Mutating an antibody Fv against a bacterial acylphosphatase

The target was a bacterial acylphosphatase with this sequence: MSSPKSHTSLLLRISGRVQGVGFRYTMRTIANQTGITGWVRNLPDGAVEALIQGDDAALAAMKAWCREGPAFARVDQVQETLRTGEAAHESFAIRG

The starting binder was an antibody Fv: VH: QVQLLESGAELARPGASVKLSCKASGYTFTSYAIQWVRQRPGQGLEWIGAIYPGDSDTRYSQKFKGKATLTADTSSSTASMQLSSLASEDSAVYYCARELGTLDYWGQGTSVTVSS VL: DIQMTQSPSSLSASLGGKVTITCKANQDIYGLVAWYQHKPGKGPRLLIYYVNRLHSGISSRFSGSGSGRDYSFSISNLEPEDAATYYCLQTLKLPITFGGGTKLEIK

A model of the two together, with the target as the first chain:
Amino acid sequence: MSSPKSHTSLLLRISGRVQGVGFRYTMRTIANQTGITGWVRNLPDGAVEALIQGDDAALAAMKAWCREGPAFARVDQVQETLRTGEAAHESFAIRG
Amino acid sequence: QVQLLESGAELARPGASVKLSCKASGYTFTSYAIQWVRQRPGQGLEWIGAIYPGDSDTRYSQKFKGKATLTADTSSSTASMQLSSLASEDSAVYYCARELGTLDYWGQGTSVTVSS
Amino acid sequence: DIQMTQSPSSLSASLGGKVTITCKANQDIYGLVAWYQHKPGKGPRLLIYYVNRLHSGISSRFSGSGSGRDYSFSISNLEPEDAATYYCLQTLKLPITFGGGTKLEIK
Repeated sequence: MSSPKSHTSLLLRISGRVQGVGFRYTMRTIANQTGITGWVRNLPDGAVEALIQGDDAALAAMKAWCREGPAFARVDQVQETLRTGEAAHESFAIRG
Repeated sequence: QVQLLESGAELARPGASVKLSCKASGYTFTSYAIQWVRQRPGQGLEWIGAIYPGDSDTRYSQKFKGKATLTADTSSSTASMQLSSLASEDSAVYYCARELGTLDYWGQGTSVTVSS
Repeated sequence: DIQMTQSPSSLSASLGGKVTITCKANQDIYGLVAWYQHKPGKGPRLLIYYVNRLHSGISSRFSGSGSGRDYSFSISNLEPEDAATYYCLQTLKLPITFGGGTKLEIK
């Protein structure tokens, strides 16, 4: 089910000291303030994975923040993958 | 049950150094950053810096580089801040706080008084 | 550095009343704001974080709201124990910065 309006979906994989530092909750807070939808989760290998959907300005702001993370995270790498055909999400959810 | 217990008050002469301690309990010490904040008399709160005890990663406010040195001892669950070359403007209450997204638990504060 | 302008600097209110304190950032902080209570001789106590989330054990008499650069914090049904100085804090960027504080007196 595709969005009736065009939207960009990005899958982010964020590595470093990024779990246990408030990453997912901070990301949800920023998403809610900027209109980004999607989800975020912890991965078993210590990374954080997120799907983010929104307009170009909101996505750019979220990506810029992810390179730094919460003030005391250490972000080593942010990998992004364009996702096509993703259904539109209506909120931003923490999935684990 | 999270507690941060700070060391006792310090009285120092100008030019001296002091080492303040912050003993953590009730949580896994190596999994959270410890922040340091000061409040000068009649002033607001100022961030000094932070240390992540798990890997000794440190961050400093530009104002406090060269003034403050942050360390952590994981065997005693204690974070420490050394303040060097003390001057009267360093007289303040110094707090440690645990960080998870924000500063969620704070110590009671250590008073440092620098007088000639 | 992100500046947090907190108002008012002091206020006085009656038991059972309601007060509201504001913080304005000099840039968008995306809801990365927290509110603290500070009493003499004690460390600050976290009340509200991420705009409107109550910290564990904090009364629902405390509340927060806001977006962008403009954030508010309220205490309803004032009690004598609410006499304190209150601070906002932003955690978007280092250095972490605080509002100037609001001294609340209960008359």

The site had a helical face carrying Y25, T26, T29, I30 and Q33, and a loop carrying A71 and F72, with R17 and R74 on strands. At the start, VL lay against the helix, CDR-H2 offered two aspartates to the arginines, and both chains gathered around F72. Binder residues are always marked VH or VL here and numbered sequentially along each chain; unmarked residues belong to the target. All structures and outcomes were computed, and none was measured. Each variant was compared with its parent, the best design up to that point.

The first variant combined VH R59->G with VL Y50->I and was predicted to bind far worse. VH R59 had hydrogen-bonded to the backbone of A71 and A73, despite lying near the like-charged R17. VL Y50 had rested on Y25, T26 and T29, with a hydrogen bond to T26. Neither replacement could make those side-chain bonds, so either might have been responsible. The complex could not be placed reliably enough to read new contacts.

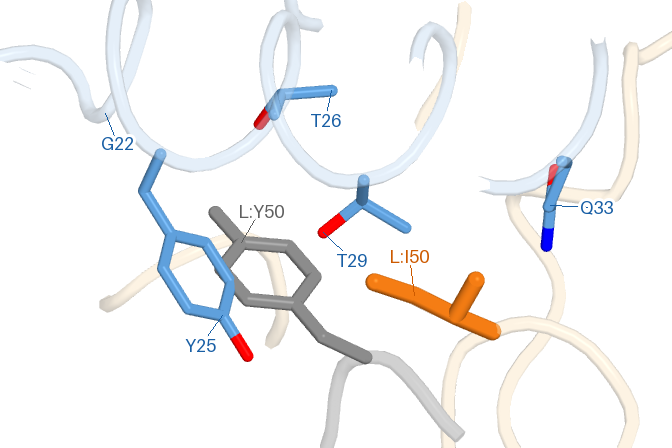
VL Y50->I is shown near G22, Y25, T26, T29 and Q33, with the old side chain gray, the new one orange and target residues blue. Here and below, any dashes link polar atoms that lie close in one sampled model; the text follows the consensus of the predictions, so the two can differ.

VH D55->E with VL Y50->N was expected to hurt badly. The glutamate in CDR-H2 kept both salt bridges, to R17 and R74, whereas the asparagine in CDR-L2 had no lasting contact with the target. That pointed to the missing tyrosine, whose broad ring could cover the helix as a short amide could not.

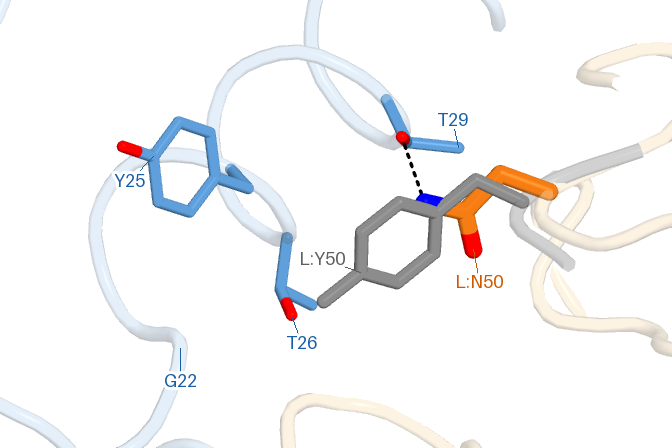
VL Y50->N is shown with target G22, Y25, T26 and T29.

Pairing VH E99->D with VL R53->Y left predicted binding about the same. The shorter acid in CDR-H3 only grazed F72, against which the glutamate had packed. The tyrosine removed a positive charge near R28 but hardly reached that residue. Either both changes mattered little or they offset one another, and the parent stayed.

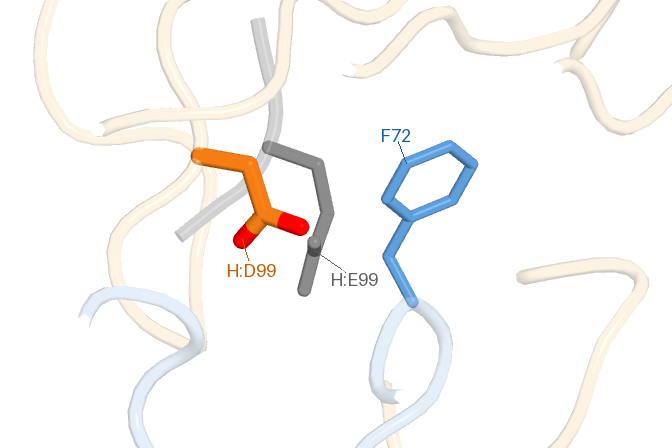
VH E99->D is shown beside target F72.

Next came VL I29->T and VL I96->V, which together were predicted to bind better. VL position 29, in CDR-L1, made no consistent contact with either side chain, and the valine in CDR-L3 packed on F72 as the isoleucine had. The differences lay around them: VH L103 reached F72, VL D28 hydrogen-bonded to Q33, and VL Y30 gained contact with T26 while VL L32 lost it. The smaller residues may have let the loops settle differently, though neither could be credited alone. Both were carried into the new parent.

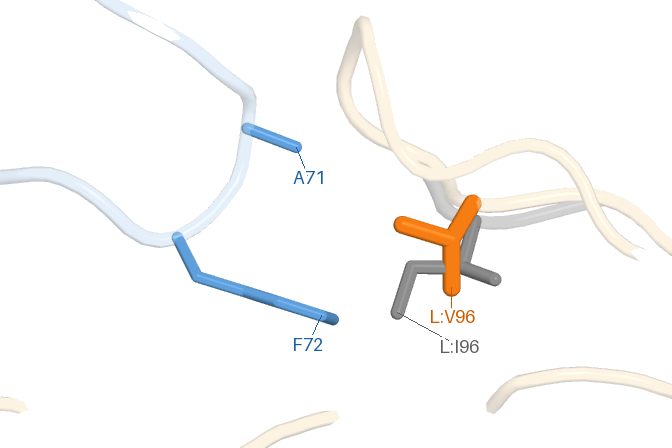
VL I96->V is shown with target A71 and F72, the old binder laid onto the new pose.

With VL Y30->H and VL V96->Y, the Fv was predicted to bind much worse. VL Y30 had spanned T26, T29, I30 and Q33, its backbone bonding to T29. The Fv now took a different pose, with the histidine against A61 and A64 and the new tyrosine making no stable contact. A ring may have been too bulky for the valine's place beside F72, or histidine too small and polar for the helix.

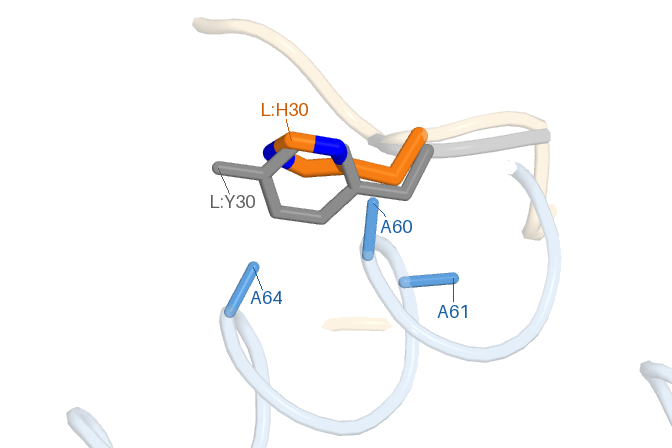
VL Y30->H is shown with target A60, A61 and A64, the old binder laid onto the new pose.

VH Y52->F and VL Y30->F each removed only a hydroxyl, and the pair was expected to hurt severely. In CDR-H2 the ring still lay on R17, but its hydrogen bond to the F72 backbone was gone, as was the salt bridge from VH D55 to R17. In CDR-L1 the ring kept T29, I30 and Q33 but lost T26 and the backbone bond to T29. At least one hydroxyl seemed to help hold its surroundings in place.

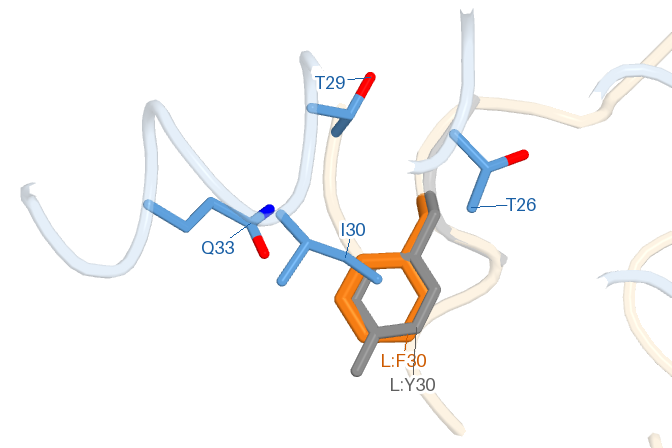
VL Y30->F is shown with target T26, T29, I30 and Q33.

The CDR-L3 mutations VL K93->R and VL L94->I made no appreciable difference to predicted binding. Where the lysine had just brushed A71, the arginine formed a salt bridge with E68, and VH R59 gained a bond to the A71 backbone. However, the isoleucine kept only A71 of the leucine's contacts with A71 and F72, and VH L103 also let go of F72. Polar gains may have balanced lost packing. Neither mutation was kept.

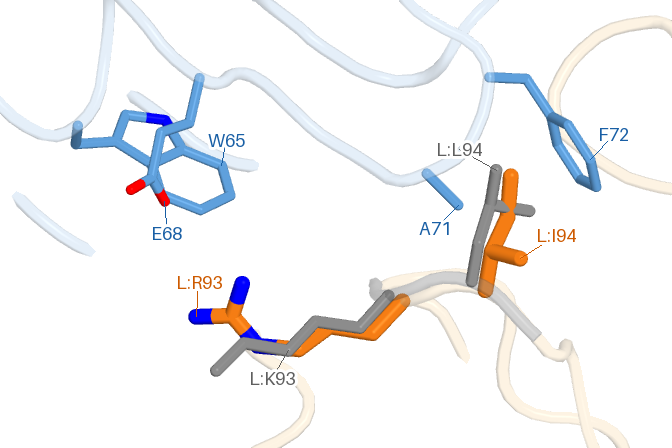
VL L94->I and VL K93->R are shown with target W65, E68, A71 and F72.

A variant carrying VH Y52->G, VH D57->S and VL L92->F was predicted to bind far worse. It gave up the tyrosine's packing on R17 and bond to the F72 backbone, along with the aspartate's salt bridge to R17. In the altered pose, the serine lay on F72 and the glycine scarcely met it. The phenylalanine sat against A64 and E68, without the leucine's main-chain bond to A71. Stripping two partners from R17 was a plausible cause, though the added bulk in CDR-L3 could have contributed.

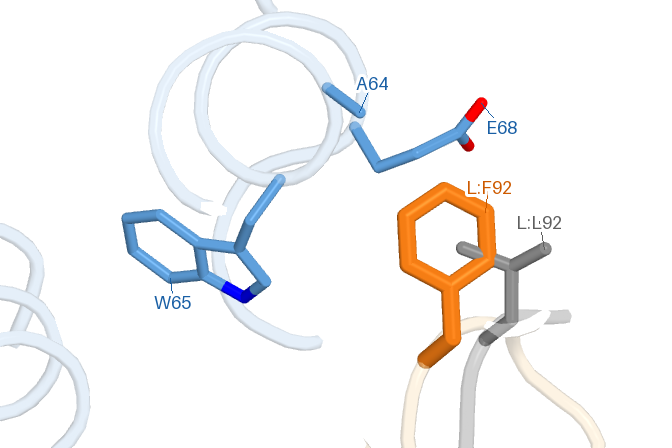
VL L92->F is shown with target A64, W65 and E68, the old binder laid onto the new pose.

VH E99->I with VL L92->I was expected neither to help nor to hurt. The VH isoleucine packed on F72 as the glutamate had, suggesting that the charge was dispensable. The VL isoleucine preserved the main-chain bond to A71 and added contact with P70, while VL Y50 lost its backbone bond to Y25. The parent was retained.

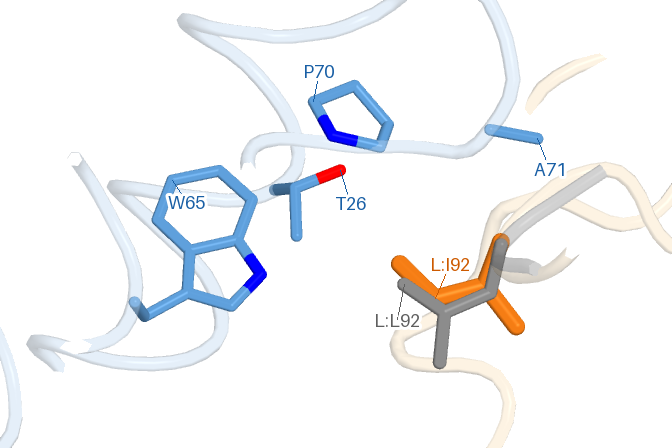
VL L92->I is shown with target T26, W65, P70 and A71.

Three mutations, VH G101->S, VH L103->I and VL L92->N, were together expected to help. Each kept its predecessor's contact: a main-chain bond to G20, packing on F72 and a main-chain bond to A71, respectively. Elsewhere, the backbone of VL G31 bonded to Y25 and VL L32 regained T26, while VH L100 stopped packing on G20. A closer fit of CDR-L1 to the helix may have supplied the gain, but its source could not be isolated. This variant became the parent.

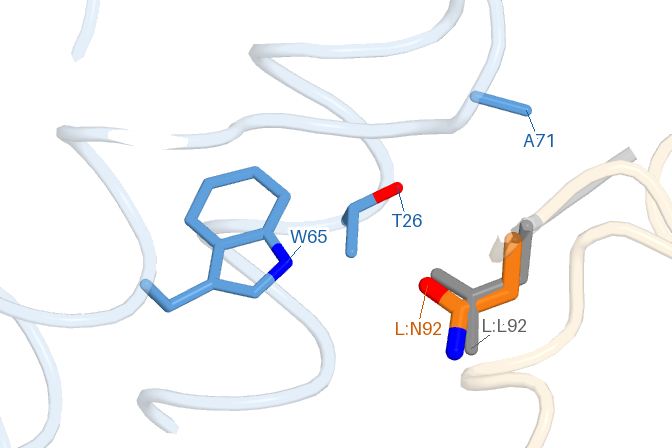
VL L92->N is shown with target T26, W65 and A71.

Predicted binding was essentially unchanged by VH Q35->E and VH S101->Q. The glutamate in CDR-H1 still packed on F72, and the glutamine kept the bond to G20, which needed only main-chain atoms. VH D55 gained packing on R74, VH L100 returned to G20 and VL N92 bonded to W65, while VL Y50 lost its packing on G22. More contacts did not mean a better design, and the parent stood.

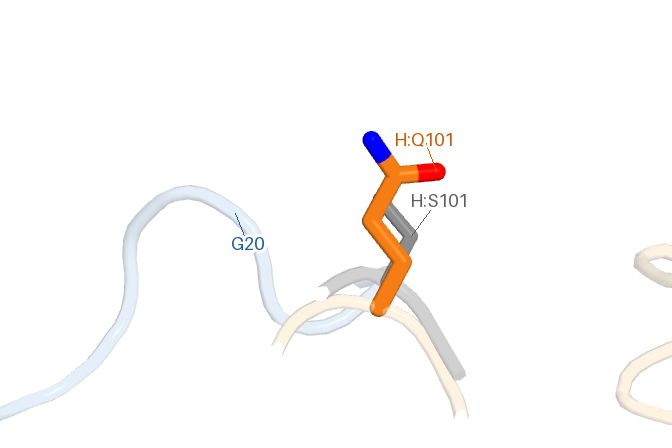
VH S101->Q is shown beside target G20.

Within CDR-L1, VL Y30->R and VL L32->V were expected to hurt greatly. The arginine held T29 and I30, including the backbone bond, but lost T26 and Q33. The valine reached only Y25, where leucine had also covered T26. VL Y50 lost its contacts with G22 and its bond to Y25 as well. Although VH D57 gained packing on R17, the hold on the helix appeared to have loosened.

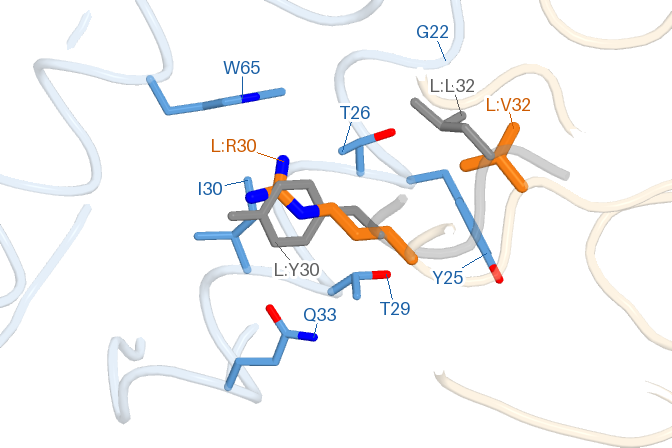
VL Y30->R and VL L32->V are shown with target G22, Y25, T26, T29, I30, Q33 and W65.

The variant with VH S101->E and VL L32->Y was predicted to bind much worse. The parent's residues had bonded to G20 and packed on Y25 and T26, respectively, but no trustworthy pose emerged for their replacements. Since glutamine had been tolerated at VH position 101, length there was an unlikely problem. The new charge, or a ring crowding the helix, remained possible.

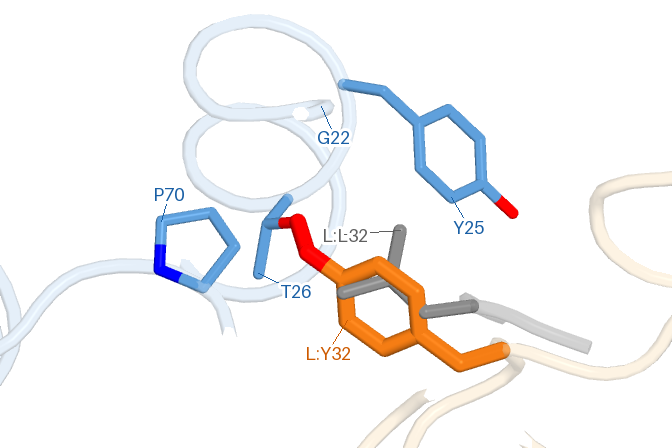
VL L32->Y is shown with target G22, Y25, T26 and P70.

VH A33->G together with VH L100->N was predicted to bind better. In this parent the CDR-H1 alanine had no persistent contact, nor did the glycine replacing it, and both leucine and asparagine in CDR-H3 merely skimmed G20. The contacts did not explain the gain. Both mutations were carried forward.

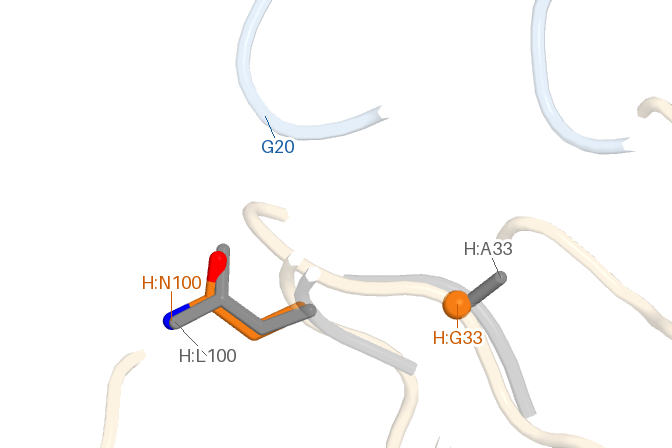
VH L100->N and VH A33->G are shown with target G20.

Introducing VH N100->Y and VL L32->F was expected to hurt heavily. The tyrosine packed on G20 more fully than the asparagine had, and the phenylalanine traded Y25 for G22 and P70 while keeping T26. VH W47 and VH Y52 gained packing on F72, and VH R59 bonded to A71. But VL Y30 lost its backbone bond to T29, and VL Y50 lost both its packing and its hydrogen bond at G22. The added rings seemed to win contacts at the expense of those two tyrosines.

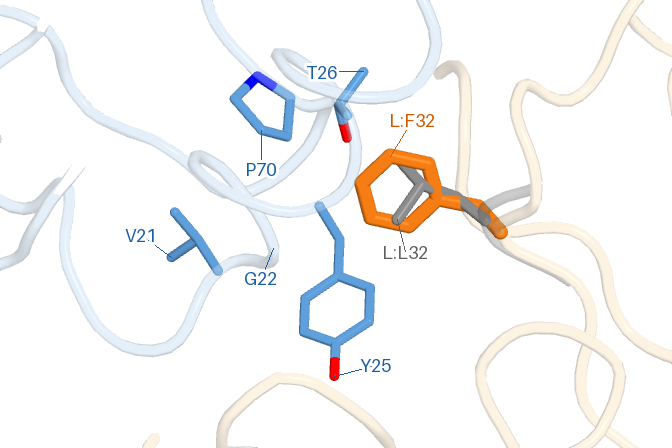
VL L32->F is shown with target V21, G22, Y25, T26 and P70.

The best design overall carried VH A33->G, VH L100->N, VH G101->S, VH L103->I, VL I29->T, VL L92->N and VL I96->V. It was predicted to bind far better than the start, with a confidently modelled interface: VH: QVQLLESGAELARPGASVKLSCKASGYTFTSYGIQWVRQRPGQGLEWIGAIYPGDSDTRYSQKFKGKATLTADTSSSTASMQLSSLASEDSAVYYCARENSTIDYWGQGTSVTVSS VL: DIQMTQSPSSLSASLGGKVTITCKANQDTYGLVAWYQHKPGKGPRLLIYYVNRLHSGISSRFSGSGSGRDYSFSISNLEPEDAATYYCLQTNKLPVTFGGGTKLEIK

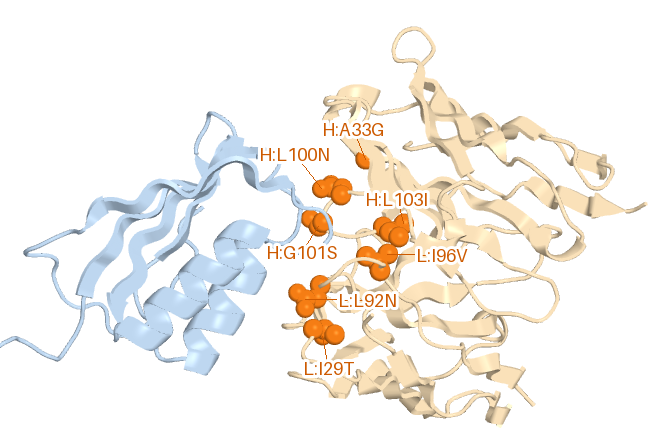
The whole final complex is shown with the target pale blue, the binder pale orange and side chains that differ from the start as orange spheres.

For this target, the predictions favored covering the helix with tyrosines at VL positions 30 and 50 and a leucine at VL position 32, supported by a hydrogen bond from VL D28 to Q33. Every variant replacing one of the three covering residues fared far worse, though always with another mutation present. Around F72 they favored modest aliphatic side chains, VH I103 and VL V96, with VL L94 on neighboring A71. At the arginines they favored the acids VH D55 and VH D57 and the ring of VH Y52, with VH R59 bonding to the A73 backbone. VH position 101 and VL position 92 bonded through the main chain to G20 and A71 and accepted several uncharged, nonaromatic side chains.

The predictions argued against removing the hydroxyls of VH Y52 and VL Y30 together, and against new rings at VL positions 32, 92 or 96. They favored small changes in and around the interface that left the helix covered, F72 enclosed and the arginines paired.